Q: The target is a UPF0033 domain-containing protein from Alphaproteobacteria: MNTVHVVDARGMRCPWPALRAAKAMRAHNEVLILADDPIAPGELEALASRRGWQYMTVDDSRGPAFMLVSGQIPQ

The starting binder is a nanobody: QLQLVESGGGLVQAGGSLRLSCTASGSALFMGWFRQGPGKEREFVAYILVSSGSTYYADSVKGRFTISRDNAKNTLYLQMNSLKSEDTAVYYCAARISFRGRAKVWGKGTRVTVSS

A model of the two together, with the target as the first chain:
């Protein structure tokens, strides 16, 4: 059973959280991004939209967390 | 309408093990476990992505708890090992059925009490 790959982008400002997430998605189908830049949620959602990935916020004790998932999931 | 039914809670001694089950009446994108200890807010325990089986754990349970799913039975499990008194809580099964909706579907919960 695989664990979700985690990208820790806390302390980084635009554009670095999205760039790190995009790099990780080249190697992983599911990536959890930790990011505290107020712009990051919008940047990550826009990235997911451009690539056809799914985007969602998730709970995490370390702070704001976002899941990106490649591939189509039925609505 | 998605429904979630938990079972498997009970009283267990510290250091012991317990397995929780959650049967879902339909499909979900993410399934997971949350818990609420006495006098505490509900907190995340573990997720599983239904499509891939990939998992994610809260740091407090990593290495001790294992989330898994039986697709044929549409049932989510939480294997809890090396239980500690601080694991005492009501455990809730939760599911997300769409990426755009932020609401989770919740079960009624199953109580786990870890005695020392």
């Amino acid at each position: 059973m695989n664990t979700v790959h985690v990208v820790d982008a806390r302390g980084m400002r635009c554009p670095w959280p999205a760039l790190r997430a995009a790099k990780a998605m080249r190697a992983h189908n599911e990536v959890l991004i930790l990011a505290d830049d107020p712009i990051a949620p919008g940047e990550l959602e826009a990235l997911a939209s451009r690539r056809g990935w799914q985007y969602m916020t998730v709970d995490d004790s370390r702070g704001p967390a976002f899941m990106l998932v490649s591939g189509q999931i039925p609505q | 309408q998605l429904q979630l039914v938990e079972s498997g809670g009970g009283l267990v001694q510290a250091g012991g093990s317990l397995r929780l089950s959650c049967t879902a009446s339909g499909s979900a994108l993410f399934m997971g476990w949350f818990r609420q200890g006495p006098g505490k807010e509900r907190e995340f325990v573990a997720y599983i992505l239904v499509s891939s089986g990939s998992t994610y754990y809260a740091d407090s349970v990593k290495g001790r708890f294992t989330i898994s799913r039986d697709n044929a039975k549409n049932t989510l499990y939480l294997q809890m090992n090396s239980l500690k008194s601080e694991d005492t809580a009501v455990y809730y099964c939760a599911a997300r059925i769409s990426f755009r909706g932020r609401a989770k579907v919740w079960g009624k919960g199953t109580r786990v009490t870890v005695s020392s």

Which part of the target is in question?

A: Strands bearing target V6, E30, L32, Q54 to V58, M67 and V69, plus loop residues M1 to V4 and D59 to R62. Numbering is sequential along each chain and follows no antibody scheme. Every structure and binding outcome here is computed, not measured.

Q: Should the binder mutation F99P, in CDR3, be considered a gain-of-binding variant?

A: No, it is predicted to lose binding relative to the start. Proline removes an aromatic ring and restricts the backbone, but neither design docks reliably, so contacts cannot explain the loss.

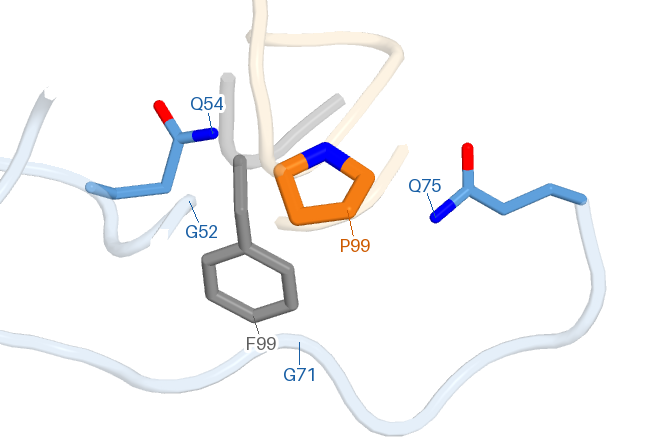
F99P near target G52, Q54, G71 and Q75, with the old binder laid onto the new pose, the old side chain gray, the new one orange and target residues blue. Each close-up shows one of several predicted models, with close polar atoms joined by dashes; the text follows the consensus of the predictions, so the two can differ.

Q: What is the expected outcome of T55I/F99P, which adds a CDR2 mutation?

A: Probably diminished binding. Isoleucine replaces a small polar side chain with a nonpolar one, and the candidate still has no dependable pose.

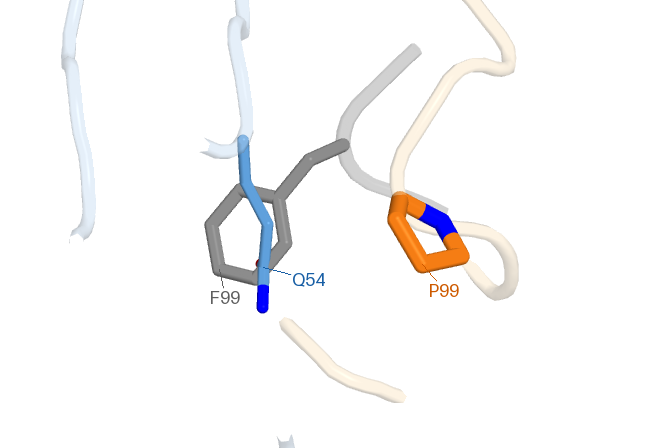
F99P near target Q54, with the old binder laid onto the new pose.

Q: Would Y47I/S51L/G53I, in and beside CDR2, improve, impair or maintain binding?

A: It is predicted to impair binding. These branched, hydrophobic side chains do not settle the binder on the target, so the start remains the running best.

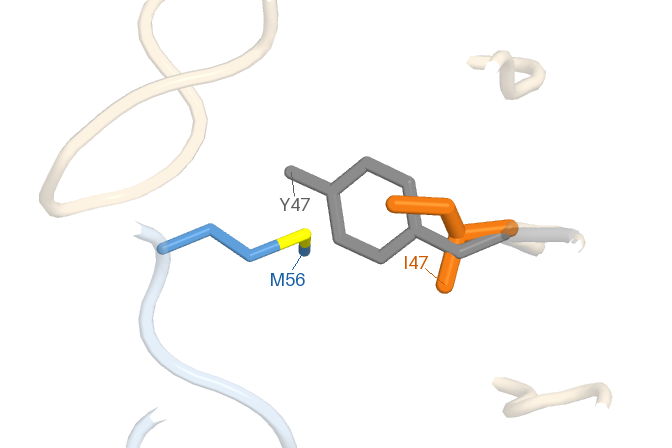
Y47I near target M56, with the old binder laid onto the new pose.

Q: Does Y47E/T55L/F99L count as a gain of binding?

A: No, a loss is predicted. Two aromatic rings give way to an acid and a leucine, and threonine also becomes leucine, with no trustworthy interface to interpret.

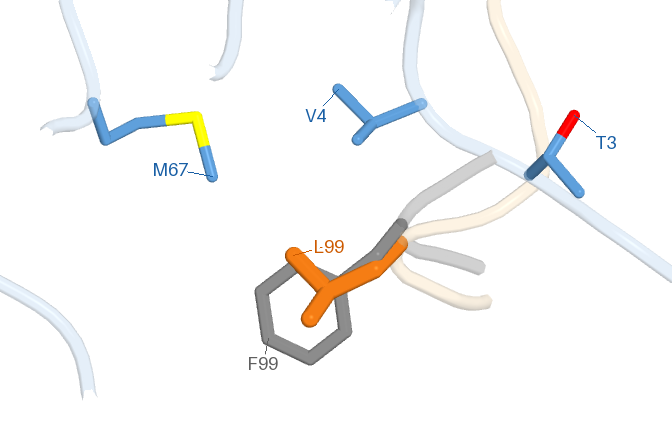
F99L near target T3, V4 and M67, with the old binder laid onto the new pose.

Q: What is expected of S54Y in CDR2?

A: Probably weaker binding, according to the prediction. Tyrosine keeps a hydroxyl and adds a large ring, but the binder's placement stays uncertain.

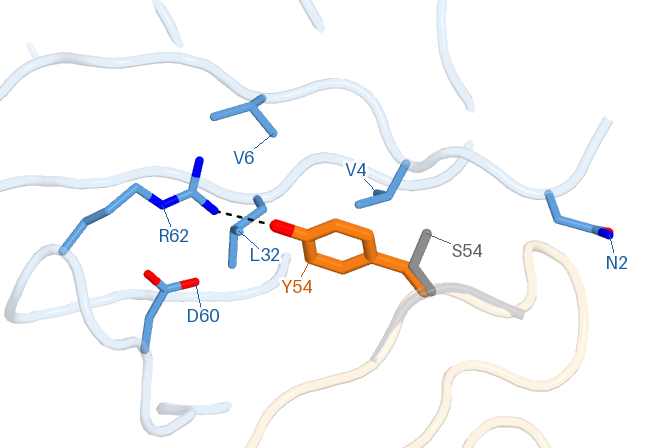
S54Y near target N2, V4, V6, L32, D60 and R62, with the old binder laid onto the new pose.

Q: Estimate the effect of F30L/F99W, in CDR1 and CDR3.

A: It likely improves predicted binding and becomes the running best. A well-defined pose appears, with binder L30 against target M56 and binder W99 against target Q54, M56, V69 and P74. Tryptophan's broad ring plausibly suits this largely nonpolar patch, though neither mutation can be credited alone.

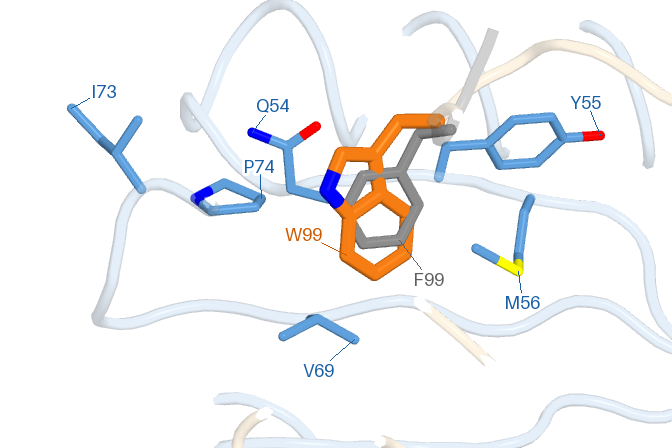
F99W with target Q54, Y55, M56, V69, I73 and P74.

Q: On that background, is L49F in CDR2 a gain-of-binding variant?

A: No, it loses predicted binding. Binder L49 rests against target E30, whereas with phenylalanine the pose becomes uncertain. The rigid, larger ring may fit poorly in a space that suits leucine.

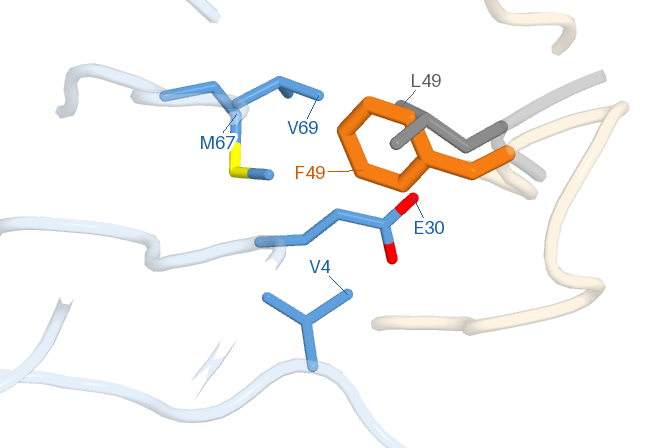
L49F with target V4, E30, M67 and V69.

Q: What is the expected outcome of R96W in CDR3?

A: Improved binding is expected, and the mutation is carried forward. Binder R96 lies against target M56 and hydrogen-bonds to the target T57 backbone. Tryptophan keeps both contacts and also reaches target V58, suggesting better coverage of the strand's nonpolar surface.

Elsewhere, binder L30 gains target M67 and binder L49 gains target V69. Binder R100 trades its salt bridge with target E45 for a hydrogen bond to the target W53 backbone.

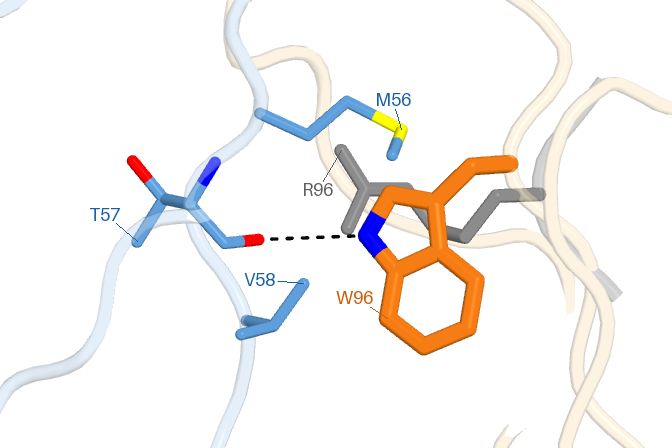
R96W with target M56, T57 and V58.

Q: Does L29A in CDR1 improve, impair or maintain binding?

A: It likely maintains predicted binding, and is not adopted. Binder L29 has no steady contact, and alanine only grazes target M56. Binder W99 gains target M67, but binder L49 loses target V69 and binder W96 loses target T57 and V58, changes that may offset one another.

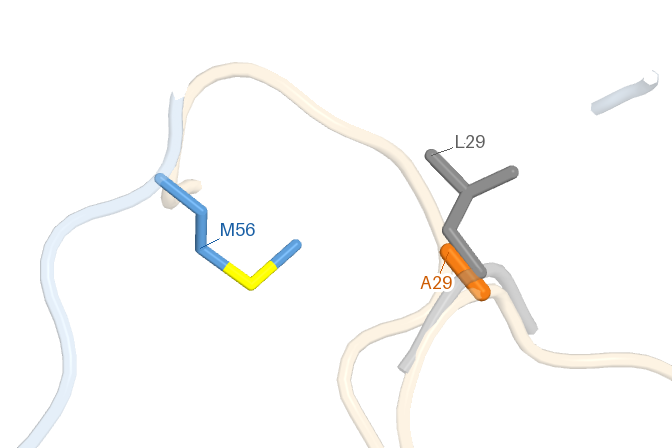
L29A with target M56.

Q: Should G101A in CDR3 be considered a gain?

A: No, it is predicted to be neutral, so the running best stands. Glycine brushes target Y55, M56 and T57, while alanine makes no lasting contact. Binder R100 also loses its bond to the target W53 backbone, at no apparent cost.

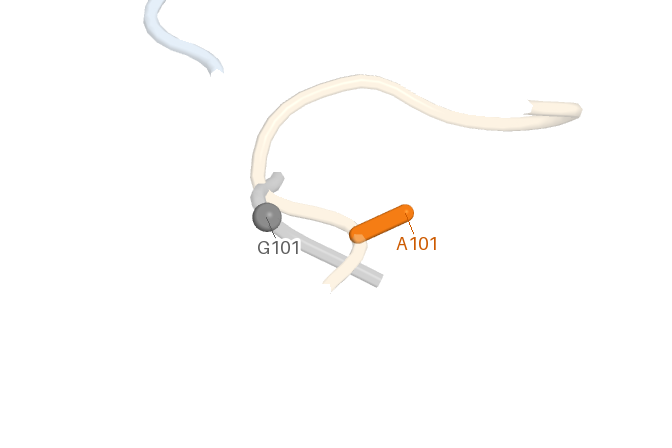
G101A, with the old binder laid onto the new pose and no target residue close enough to draw.

Q: What is expected of A103S, further along CDR3?

A: Probably unchanged binding in the prediction, and it is not kept. Neither side chain steadily touches the target. Binder R102 gains a salt bridge with target E45, while binder R100 loses its bond to target W53.

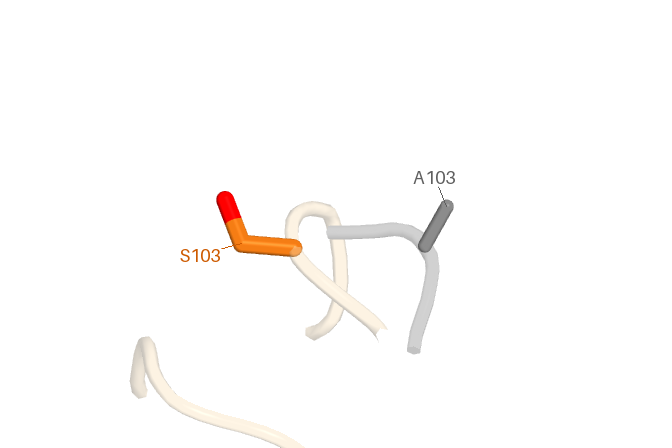
A103S, with no target residue close enough to draw.

Q: Estimate the effect of L49G.

A: It is predicted to impair binding severely. Glycine removes the side chain that lies against target E30 and V69, and no reliable pose remains. With phenylalanine also unfavorable, the position seems to need some bulk, but of a particular shape.

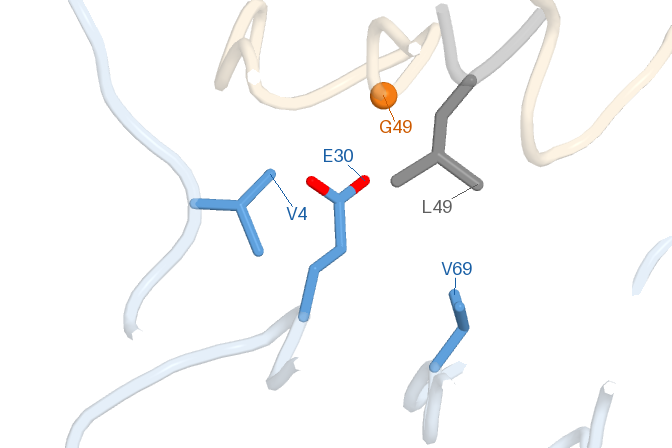
L49G with target V4, E30 and V69.

Q: Is L29A/G53L/R100G, spanning all three CDRs, a gain-of-binding variant?

A: Yes, it gains predicted binding and becomes the running best. Binder A29 grazes target M56, and binder L53 lightly touches target M1 and N2, where glycine brushes only N2. Binder G100 lacks arginine's bond to target W53 but keeps the backbone-to-backbone hydrogen bond with target Y55, which needs no side chain.

Binder W99 gains target M67, while binder T55 and W96 each lose a hydrogen bond, to the backbones of target N2 and T57 respectively. These mixed changes do not single out a cause.

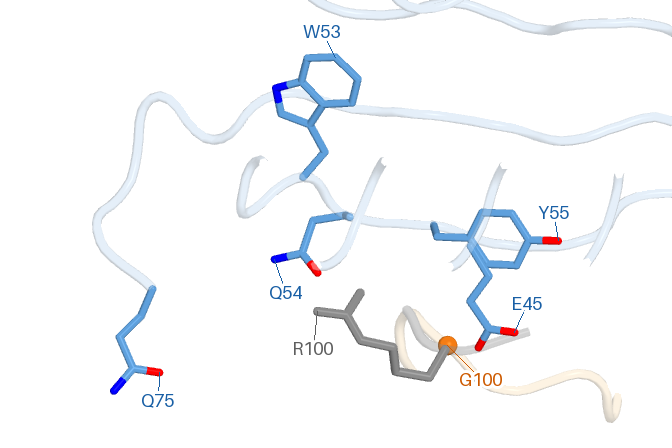
R100G with target E45, W53, Q54, Y55 and Q75.

Q: What is the expected outcome of T55R/Y56R/K104I, around the ends of CDR2 and CDR3?

A: Greatly diminished binding is expected, with no dependable pose. In the running best, binder T55 touches target M1 and pairs its backbone with target N2 and V4. Binder Y56 sits against target V4, V6, L32 and D60 and hydrogen-bonds to target D60 and R62, while binder K104 forms a salt bridge with target D59.

Arginine at 56 would put a positive charge by nonpolar residues and target R62, and isoleucine cannot make a salt bridge. Any of the three mutations could contribute.

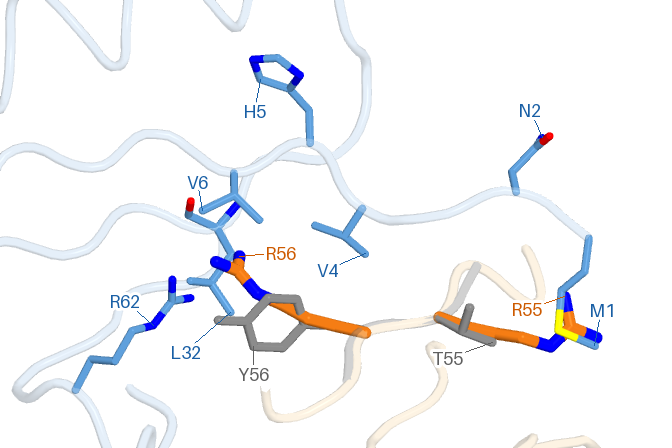
Y56R and T55R near target M1, N2, V4, H5, V6, L32 and R62, with the variant laid onto the earlier pose.

Q: Would G101A improve, impair or maintain binding now that its neighbor is G100?

A: It likely improves predicted binding, and is carried forward. Glycine and alanine both merely graze target M56. Binder L49 shifts from target V69 to M67, and binder L30 loses target M56, which does not clearly explain the gain. Alanine may steady a loop made flexible by consecutive glycines, which would fit its neutral result beside R100.

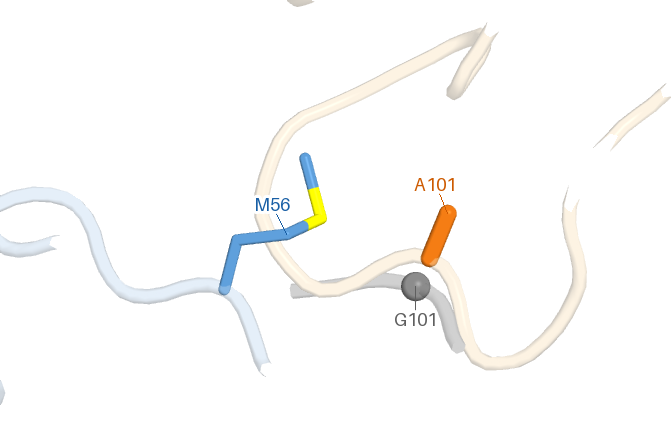
G101A with target M56.

Q: Does A103S gain binding on this new background?

A: No, it is again predicted to be neutral, and alanine stays. Neither residue holds a contact with the target, so the added hydroxyl appears to have little to offer.

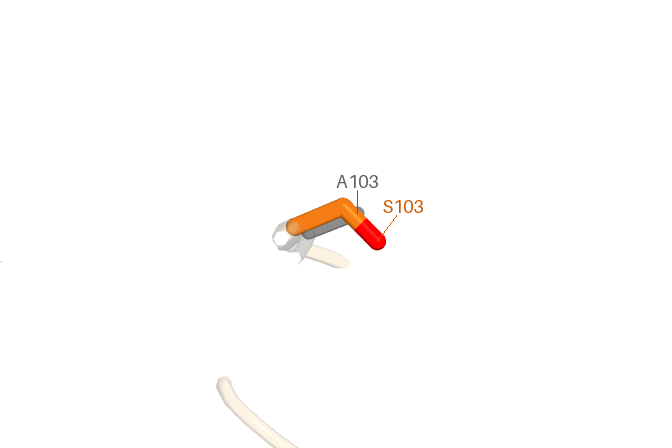
A103S, with no target residue near enough to show.

Q: What is expected of L49Q?

A: Much weaker predicted binding. Glutamine still lies against target E30 and M67, as leucine does, and binder R102 even gains a salt bridge with target E45, so the contacts alone do not explain it. Burying a polar amide may be costly. Together with phenylalanine and glycine, this suggests a need for both leucine's size and its nonpolar character.

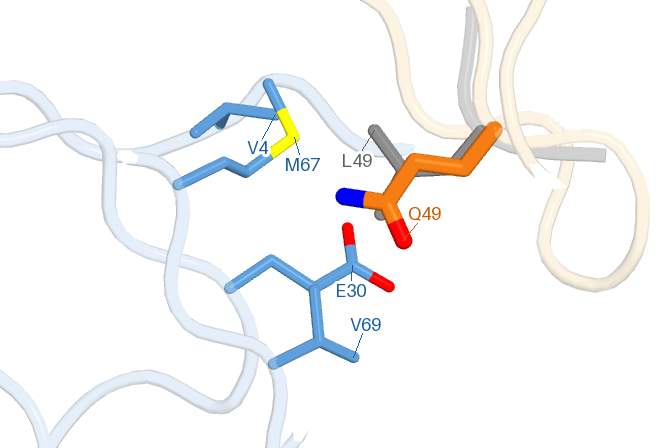
L49Q with target V4, E30, M67 and V69.

Q: Estimate whether S54R improves, impairs or maintains binding.

A: It likely maintains predicted binding, and serine stays. Serine hydrogen-bonds to target E30. Arginine makes a salt bridge there, rests against target N2 and E30, and bonds to the target M1 backbone. However, binder L30 loses target M67 and binder Y56 loses target V4, perhaps cancelling the benefit.

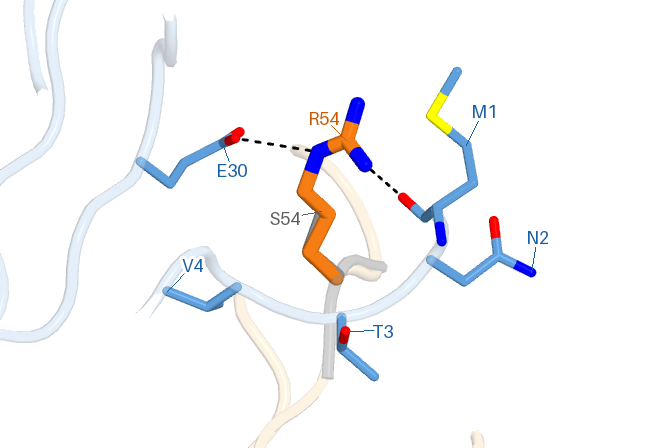
S54R with target M1, N2, T3, V4 and E30.

Q: Which candidate is the overall best?

A: L29A/F30L/G53L/R96W/F99W/R100G/G101A, which has a confidently modelled interface and is predicted to bind far better than the start: QLQLVESGGGLVQAGGSLRLSCTASGSAALMGWFRQGPGKEREFVAYILVSSLSTYYADSVKGRFTISRDNAKNTLYLQMNSLKSEDTAVYYCAAWISWGARAKVWGKGTRVTVSS

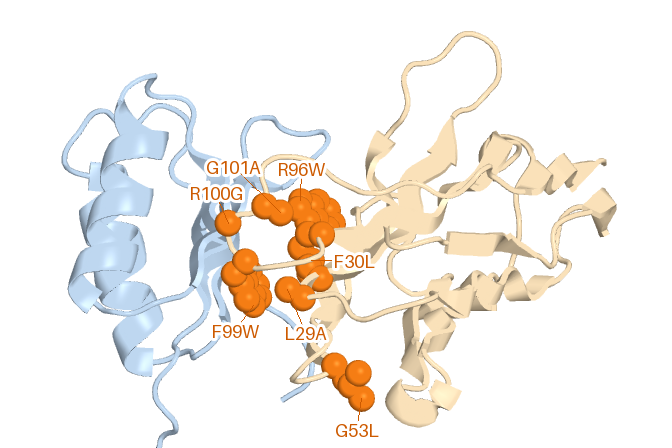
The final complex, with the target pale blue, the binder pale orange and side chains that differ from the start as orange spheres.

Q: What does this target want from a binder?

A: The predictions favor broad nonpolar coverage of its strands: binder W96 on target M56 and V58, binder W99 on target Q54, M56, M67 and V69, and binder L30 on target M67. At binder position 49 they favor a medium-sized hydrophobic side chain, with leucine against target E30 and M67.

Around the target's acidic loop, the modelled interface uses aromatic rings and a positive charge. Binder F34 and F44 meet target D59, with F44 also reaching D60. Binder Y47 touches target V58 and bonds to the D59 backbone, binder K104 pairs with target D59, and binder Y56 links target V4, V6 and L32 to D60 and R62. Binder S52 and S54 offer hydroxyls to target E30, while the backbones of binder T55 and G100 pair with the target's N-terminal segment and Y55 respectively.

The predictions disfavor glycine, phenylalanine or glutamine at binder position 49, proline at 99, and the combination T55R/Y56R/K104I. They favor alanine at 101 only once L29A/G53L/R100G is present, so a neutral mutation can deserve another look after its surroundings change.